Scientist: How does a small helical binder cover a protein surface that mixes greasy and charged side chains without stranding a polar group away from water? Our target is a bacterial type I restriction modification DNA specificity domain-containing protein.

Target: MLSLSYGKIKRKNIDTTGGLLPESFNGYNIIEANDIVLRLTDFQNDHKSLRVGLAAERGIVTSVYLTIRNRSTSLAKYLYYYLHSFDIAKGFYGMGAGVRQGLNWDGMKWLKILTSPQTEQQQIANFLDPECSRIDAVIEQTRASIEEYKKLKQAVITQAVTKGIRPNRSMKDSGIERIREIPEDWQISKIKYIAKFQPSCDTSKLTKNSEITYTSMEYIKI

Starting minibinder: QGLEPTDEMRQIFRRIAQQEIAAWKESSDNTPEALARLYAQGYALGEFLGMPREETAEVLREAYNS

Modelled complex:
């Protein structure tokens, strides 16, 4: 089974779902390599997802996706890159404007498309394939690196608050399995002895000329 | 002053080194100057984590040879 996620078509492992194909193909469509798959739903609630994918292989996809295939007058990879560019520009969102939250073939079939000569379409696709692949690899490596640095930040914080920031100090068992050893001169206490509950404050007396710092939750980091 | 590196911190540092050196190897701009900058950053991070310089050097060497 194939799925579209963040502008990429990915294989879903059927064996992890119990090793069985669906009892029927109701709710699924068969696609071939070089078919273009479009997720043209949820326009009002999802402004971040990419909606266009190119099938690398034959497979099945949910019938919620719109599947199109190039005619002999166009190249599938060129059509994919064109629609991908239109998707990035939020072009599909504008076509579903008003009360519609999606777009079906009746709406999609009127989309204006620029067409170059087929030899130029092939030249464009031949240029974009390796360059976009190289850029995608850099993106993935960067994402992996960001996740490792996030883990490191968490590990550094945890060590500082459980072991301190001075090397070579005497340690003792805390009796807490998750923490284990702590500096020998540290103590275990309870939060009530070091903090107090702070309920809301009354803002009814504030005026336009009052000086007060407002901090929204978006600036508070944990 | 300084952190004392845990096994978890060492493993994370090793993965970072492997990822960044692998990316340098595959870059169209894989110059010796870019590699030198990666090594300088690696030694600075290793020092921050409290790793001995020899240990940091071994991790970077392993990442380069992998």
């Amino acid at each position: 089974m194939l799925s579209l996620s963040y502008g990429k078509i990915k294989r879903k492992n059927i064996d992890t779902t119990g090793g069985l194909l669906p009892e029927s193909f109701n709710g699924y469509n068969i696609i071939e390599a070089n078919d273009i798959v479009l997720r043209l739903t949820d326009f009002q609630n999802d402004h971040k997802s990419l909606r266009v994918g190119l099938a690398a292989e034959r497979g099945i996809v949910t019938s919620v996706y719109l599947t199109i295939r190039n005619r002999s007058t166009s190249l599938a990879k060129y059509l994919y890159y064109y629609l991908h560019s239109f998707d990035i520009a939020k072009g599909f969102y504008g076509m579903g404007a008003g009360v519609r939250q999606g777009l079906n073939w009746d709406g999609m079939k009127w989309l204006k498309i620029l067409t170059s000569p087929q030899t130029e379409q092939q030249q464009i696709a031949n240029f974009l394939d390796p360059e976009c692949s190289r850029i995608d690899a850099v993106i993935e490596q960067t994402r992996a690196s960001i996740e490792e640095y996030k883990k490191l930040k968490q590990a550094v914080i945890t060590q500082a608050v459980t072991k301190g920031i001075r090397p070579n100090r005497s340690m003792k068992d805390s009796g807490i399995e998750r923490i284990r050893e702590i500096p020998e001169d540290w103590q275990i206490s309870k939060i009530k002895y070091i903090a107090k509950f702070q309920p809301s404050c009354d803002t009814s007396k504030l005026t336009k000329n009052s000086e007060i710092t407002y901090t929204s939750m978006e600036y508070i980091k944990i | 002053q300084g952190l004392e590196p845990t096994d978890e911190m060492r493993q994370i540092f090793r993965r970072i080194a492997q990822q960044e050196i692998a990316a340098w190897k595959e870059s169209s701009d894989n110059t010796p100057e870019a590699l030198a900058r990666l090594y300088a950053q690696g030694y600075a991070l290793g020092e921050f984590l409290g790793m001995p310089r020899e240990e940091t050097a071994e991790v970077l060497r392993e990442a380069y040879n992998s």

Colleague: Every structure and effect here comes from computation, and none has been confirmed by experiment. The starting binder, our first working design, has no reliably predicted placement on the target.

Scientist: Which way does affinity move with E33R?

Colleague: Nowhere much, in the prediction. Reversing this charge in the binder's second helix leaves the placement unresolved.

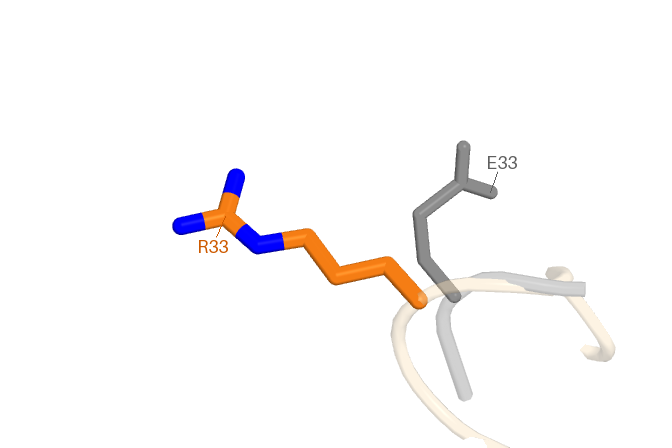
E33R, with no target residue close enough to draw; close-ups show old side chains in gray, new ones in orange and target residues in blue. Throughout, dashed lines are the polar contacts of just the one model drawn; only those that persist from model to model count as bonds in the text.

Scientist: How would T6I change the interaction?

Colleague: It is predicted to weaken it. A binder loop loses a hydroxyl, but without a dependable pose, contacts can't explain the drop.

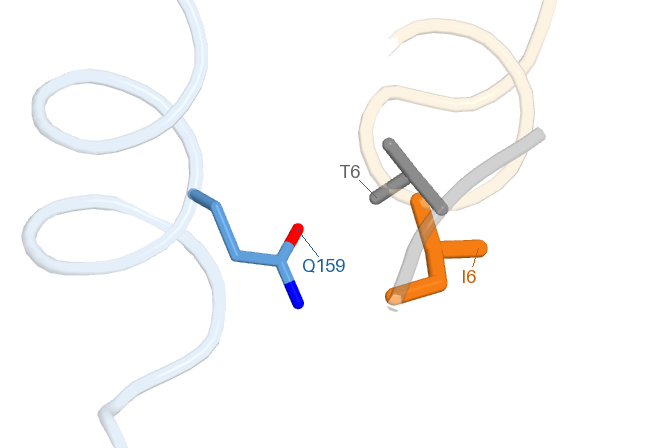
T6I with target Gln159.

Scientist: Say we engineer in G2A, Q19G and E20P. Gain, loss or no real change?

Colleague: No real computed change. Glycine and proline tend to destabilize helices, here the binder's first, but the placement is uncertain either way.

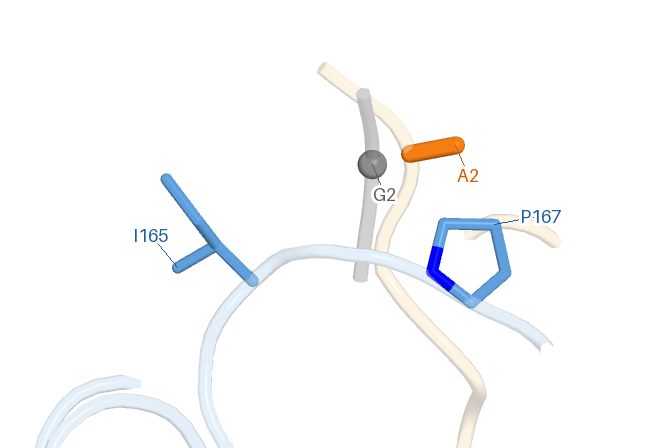
G2A with target Ile165 and Pro167.

Scientist: Does the I12R and F48M mutant bind better or worse than the working design?

Colleague: About the same, as modelled. One helix gains a charge and the other loses a ring, with still no settled pose.

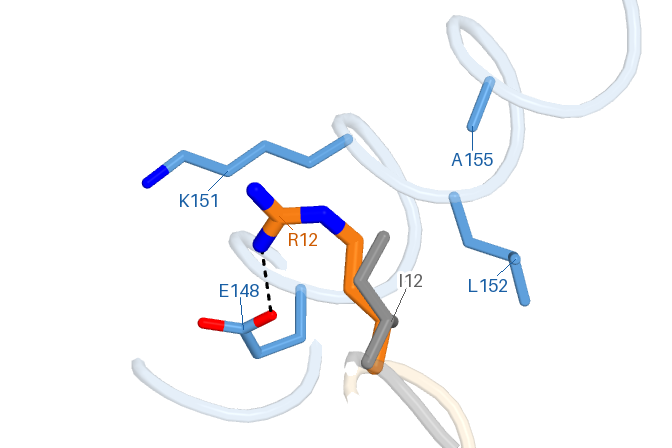
I12R with target Glu148, Lys151, Leu152 and Ala155.

Scientist: Does I12K with E20Y gain or lose affinity?

Colleague: It loses predicted affinity. Both swaps are in the first helix, and no trustworthy contacts single out either.

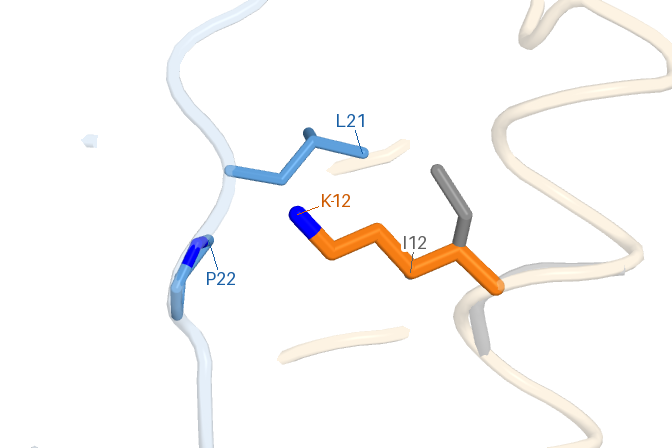
I12K with target Leu21 and Pro22, the old binder overlaid on the new pose.

Scientist: Where does G2S take the affinity?

Colleague: It stays about level in the prediction. A small polar side chain near the binder's tip doesn't settle its placement.

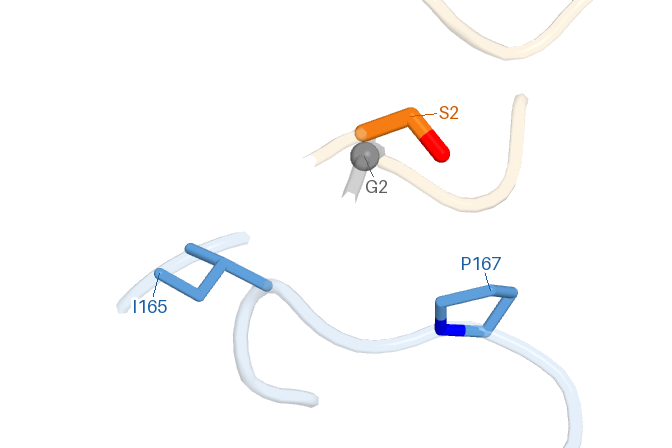
G2S with target Ile165 and Pro167.

Scientist: What would T6I with Q19R do?

Colleague: Weaken the modelled interaction. T6I also fared worse alone, so the new arginine need not be responsible. The pose stays uncertain.

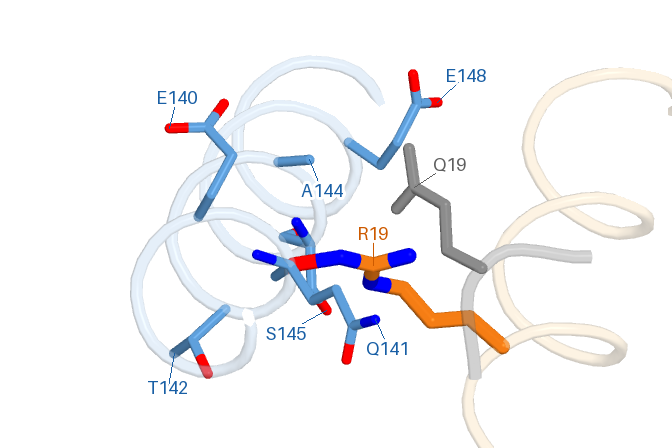
Q19R with target residues including Glu140, Ser145 and Glu148.

Scientist: Suppose we put in T6Q and I16A. Gain or loss?

Colleague: A predicted loss. The loop gains an amide and the first helix loses hydrophobic bulk, but there are no reliable contacts to interpret.

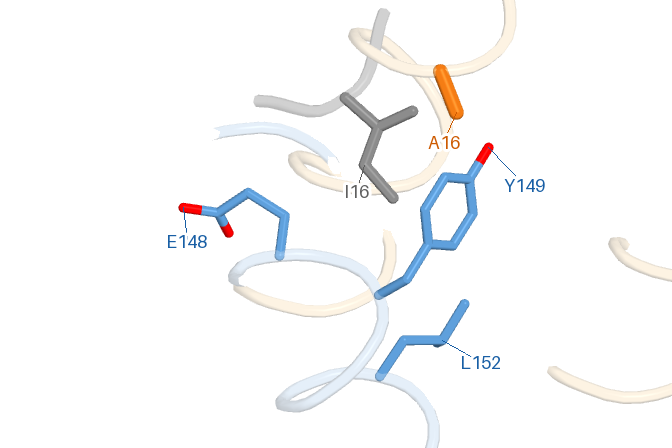
I16A with target Glu148, Tyr149 and Leu152.

Scientist: Is the I16E, F48L and L49M mutant better or worse?

Colleague: Worse, as computed, and again unplaced. Charging a hydrophobic position could be costly, though two second-helix swaps come with it. The starting sequence remains the working design.

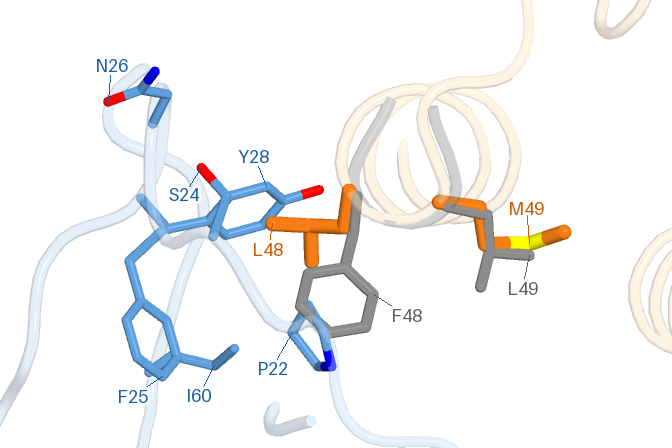
F48L and L49M with target residues including Phe25, Tyr28 and Ile60, the old binder overlaid on the new pose.

Scientist: Does E26N with G42L gain or lose affinity?

Colleague: It gains predicted affinity and becomes the working design, now with a defined pose. Binder Asn26, in the first helix, makes no lasting contact, and Leu42 only grazes target Tyr149. Replacing glycine may steady the second helix, but neither swap is tested alone.

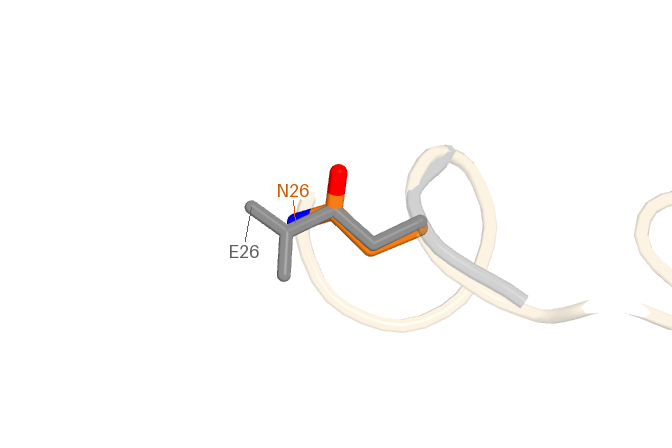
E26N, the old binder overlaid on the new pose, with no target residue close enough to draw.

Scientist: Which direction does affinity go with P5A?

Colleague: Upward, in the prediction, so we keep it. Neither proline nor alanine at this loop position touches the target consistently, so contacts don't explain the gain.

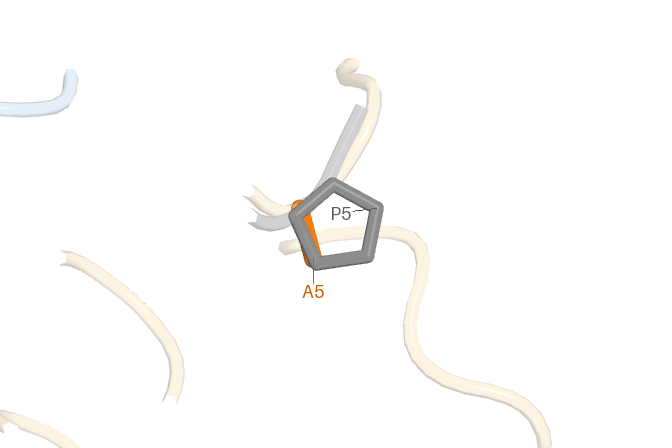
P5A, with no target residue close enough to draw.

Scientist: How would I16L, L42E and A44K change the interaction?

Colleague: They are predicted to weaken it greatly. Binder Ile16 lies against target Glu148, Tyr149 and Leu152, whereas leucine trades Leu152 for Ser145. Glu42 still only grazes Tyr149, and position 44 stays out of steady contact.

Binder Leu3 also leaves target Phe127. Binder Glu20 exchanges its hydrogen bond to Thr142 for one to Tyr149, and Gln19 takes over its contact with Ala144. Lost hydrophobic packing is a plausible cause, though no single swap can be blamed.

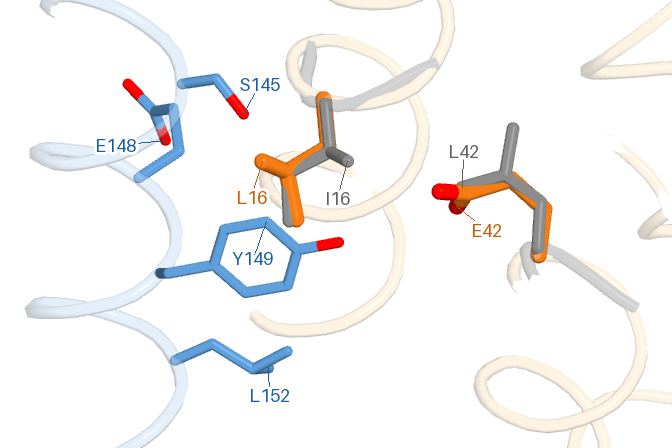
I16L and L42E with target Ser145, Glu148, Tyr149 and Leu152, the old binder overlaid on the new pose.

Scientist: Say we introduce L3T. Gain, loss or no change?

Colleague: A large predicted loss. Binder Leu3, in the opening loop, nestles against target Phe127, Val156 and Gln159. With threonine, the pose is no longer dependable. A shorter, more polar side chain probably can't cover that largely greasy patch.

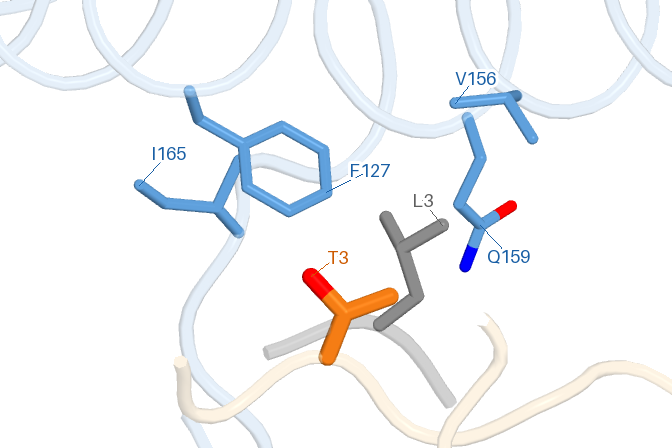
L3T with target Phe127, Val156, Gln159 and Ile165.

Scientist: Is the E4Q, T31S and F48L mutant better or worse than the working design?

Colleague: Better, as modelled, and all three swaps carry forward. Binder Gln4 keeps the backbone hydrogen bond to target Gln159 but loses contact with Pro167. Loop position 31 has no steady contact before or after. Leu48 meets target Phe127, Glu131 and Val156 just as phenylalanine does, so a ring seems unnecessary there.

Elsewhere, binder Gln41 gains a hydrogen bond to Tyr149, Glu20 shifts its packing from Ala144 to Tyr149, and Gln19 bonds to the side chain of Ser145 instead of its backbone. Closer engagement of Tyr149 may help, but the credit belongs to the set.

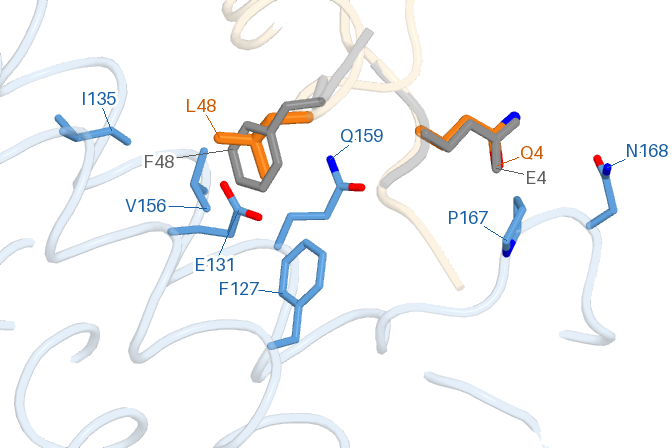
F48L and E4Q with target residues including Phe127, Glu131, Val156 and Gln159.

Scientist: Does G2H gain or lose affinity?

Colleague: It loses a great deal of predicted affinity. Binder His2 keeps glycine's backbone hydrogen bond with target Ile165 and adds contact with Pro167. However, binder Gln41 loses Val138 and its bond to Tyr149, and Leu45 also leaves Tyr149. The bulky ring may shift the whole binder. The smaller alanine and serine appear in roughly neutral mutants, but those have no defined pose.

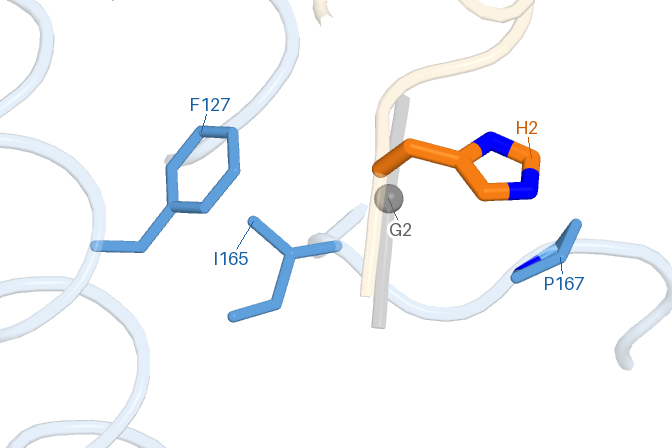
G2H with target Phe127, Ile165 and Pro167.

Scientist: Which way does affinity move with Q19L and Q41M?

Colleague: Sharply downward, in the prediction. Binder Leu19 touches target Ala144 and Ser145 but can't reproduce glutamine's hydrogen bond to Ser145. Met41 merely brushes Tyr149, losing that hydrogen bond and the packing on Val138.

Binder Gln4 picks up Pro167, but Leu3 loses Phe127, Glu20 its bond to Thr142, and Leu45 its hold on Tyr149. The target's hydroxyls seem to favor polar partners, though the two swaps can't be separated.

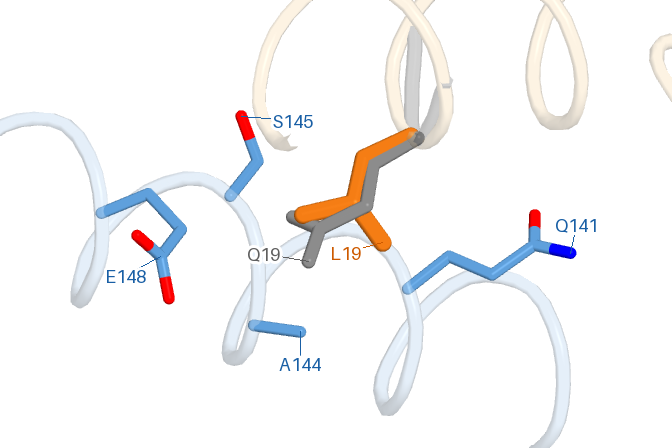
Q19L with target Gln141, Ala144, Ser145 and Glu148, the old binder overlaid on the new pose.

Scientist: How would L45I change the interaction?

Colleague: It is predicted to weaken it, so Leu45 stays. From the binder's second helix, leucine reaches target Tyr149 and Leu152, while isoleucine reaches only Tyr149. The two are the same size, so branching closer to the backbone probably costs that reach.

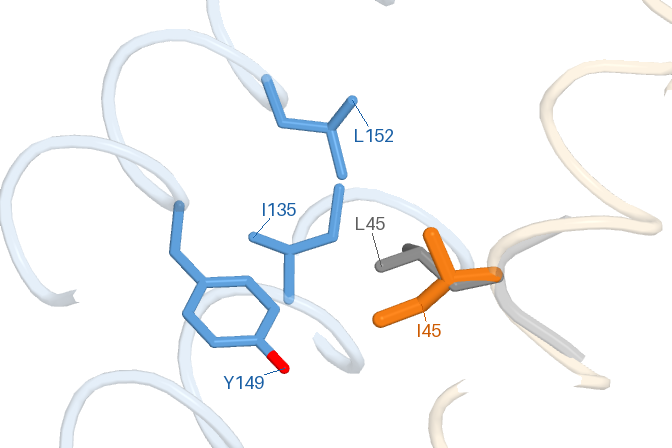
L45I with target Ile135, Tyr149 and Leu152.

Scientist: Which design comes out best overall?

Colleague: The one carrying E4Q, P5A, E26N, T31S, G42L and F48L. It fares far better than the start in the predictions and has a confidently modelled interface.

Final minibinder: QGLQATDEMRQIFRRIAQQEIAAWKNSSDNSPEALARLYAQLYALGELLGMPREETAEVLREAYNS

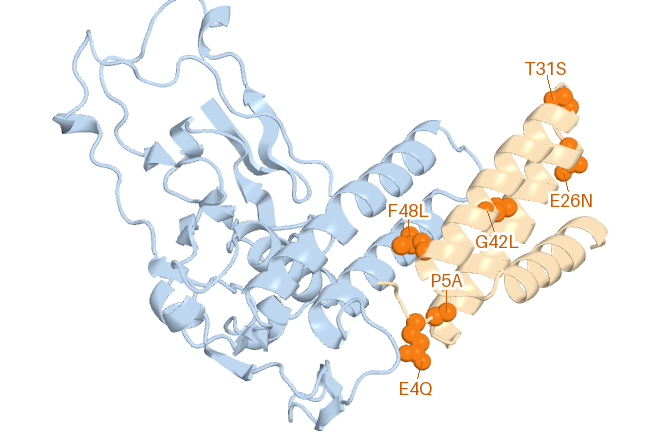
The final complex, with the target pale blue, the binder pale orange and side chains that differ from the start as orange spheres.

Scientist: So what does this target want from a binder?

Colleague: The predictions favor well-fitted hydrophobic side chains over target Phe127, Tyr149, Leu152 and Val156. Binder Leu3 and Leu45 have the clearest support, each from a single swap. Met9, Ile12, Ile16, Leu48 and Leu49 complete that surface.

Around it, they favor hydrogen-bonding partners: binder Gln19 for target Ser145, Glu20 for Thr142 and Gln41 for Tyr149. Binder Arg15 forms a salt bridge with Glu148, though no swap tests it. The opening loop makes backbone hydrogen bonds from Gly2 to target Ile165 and from Gln4 to Gln159.

They disfavor a bulky residue at binder position 2, a short polar one at 3, isoleucine at 45, and making both 19 and 41 hydrophobic.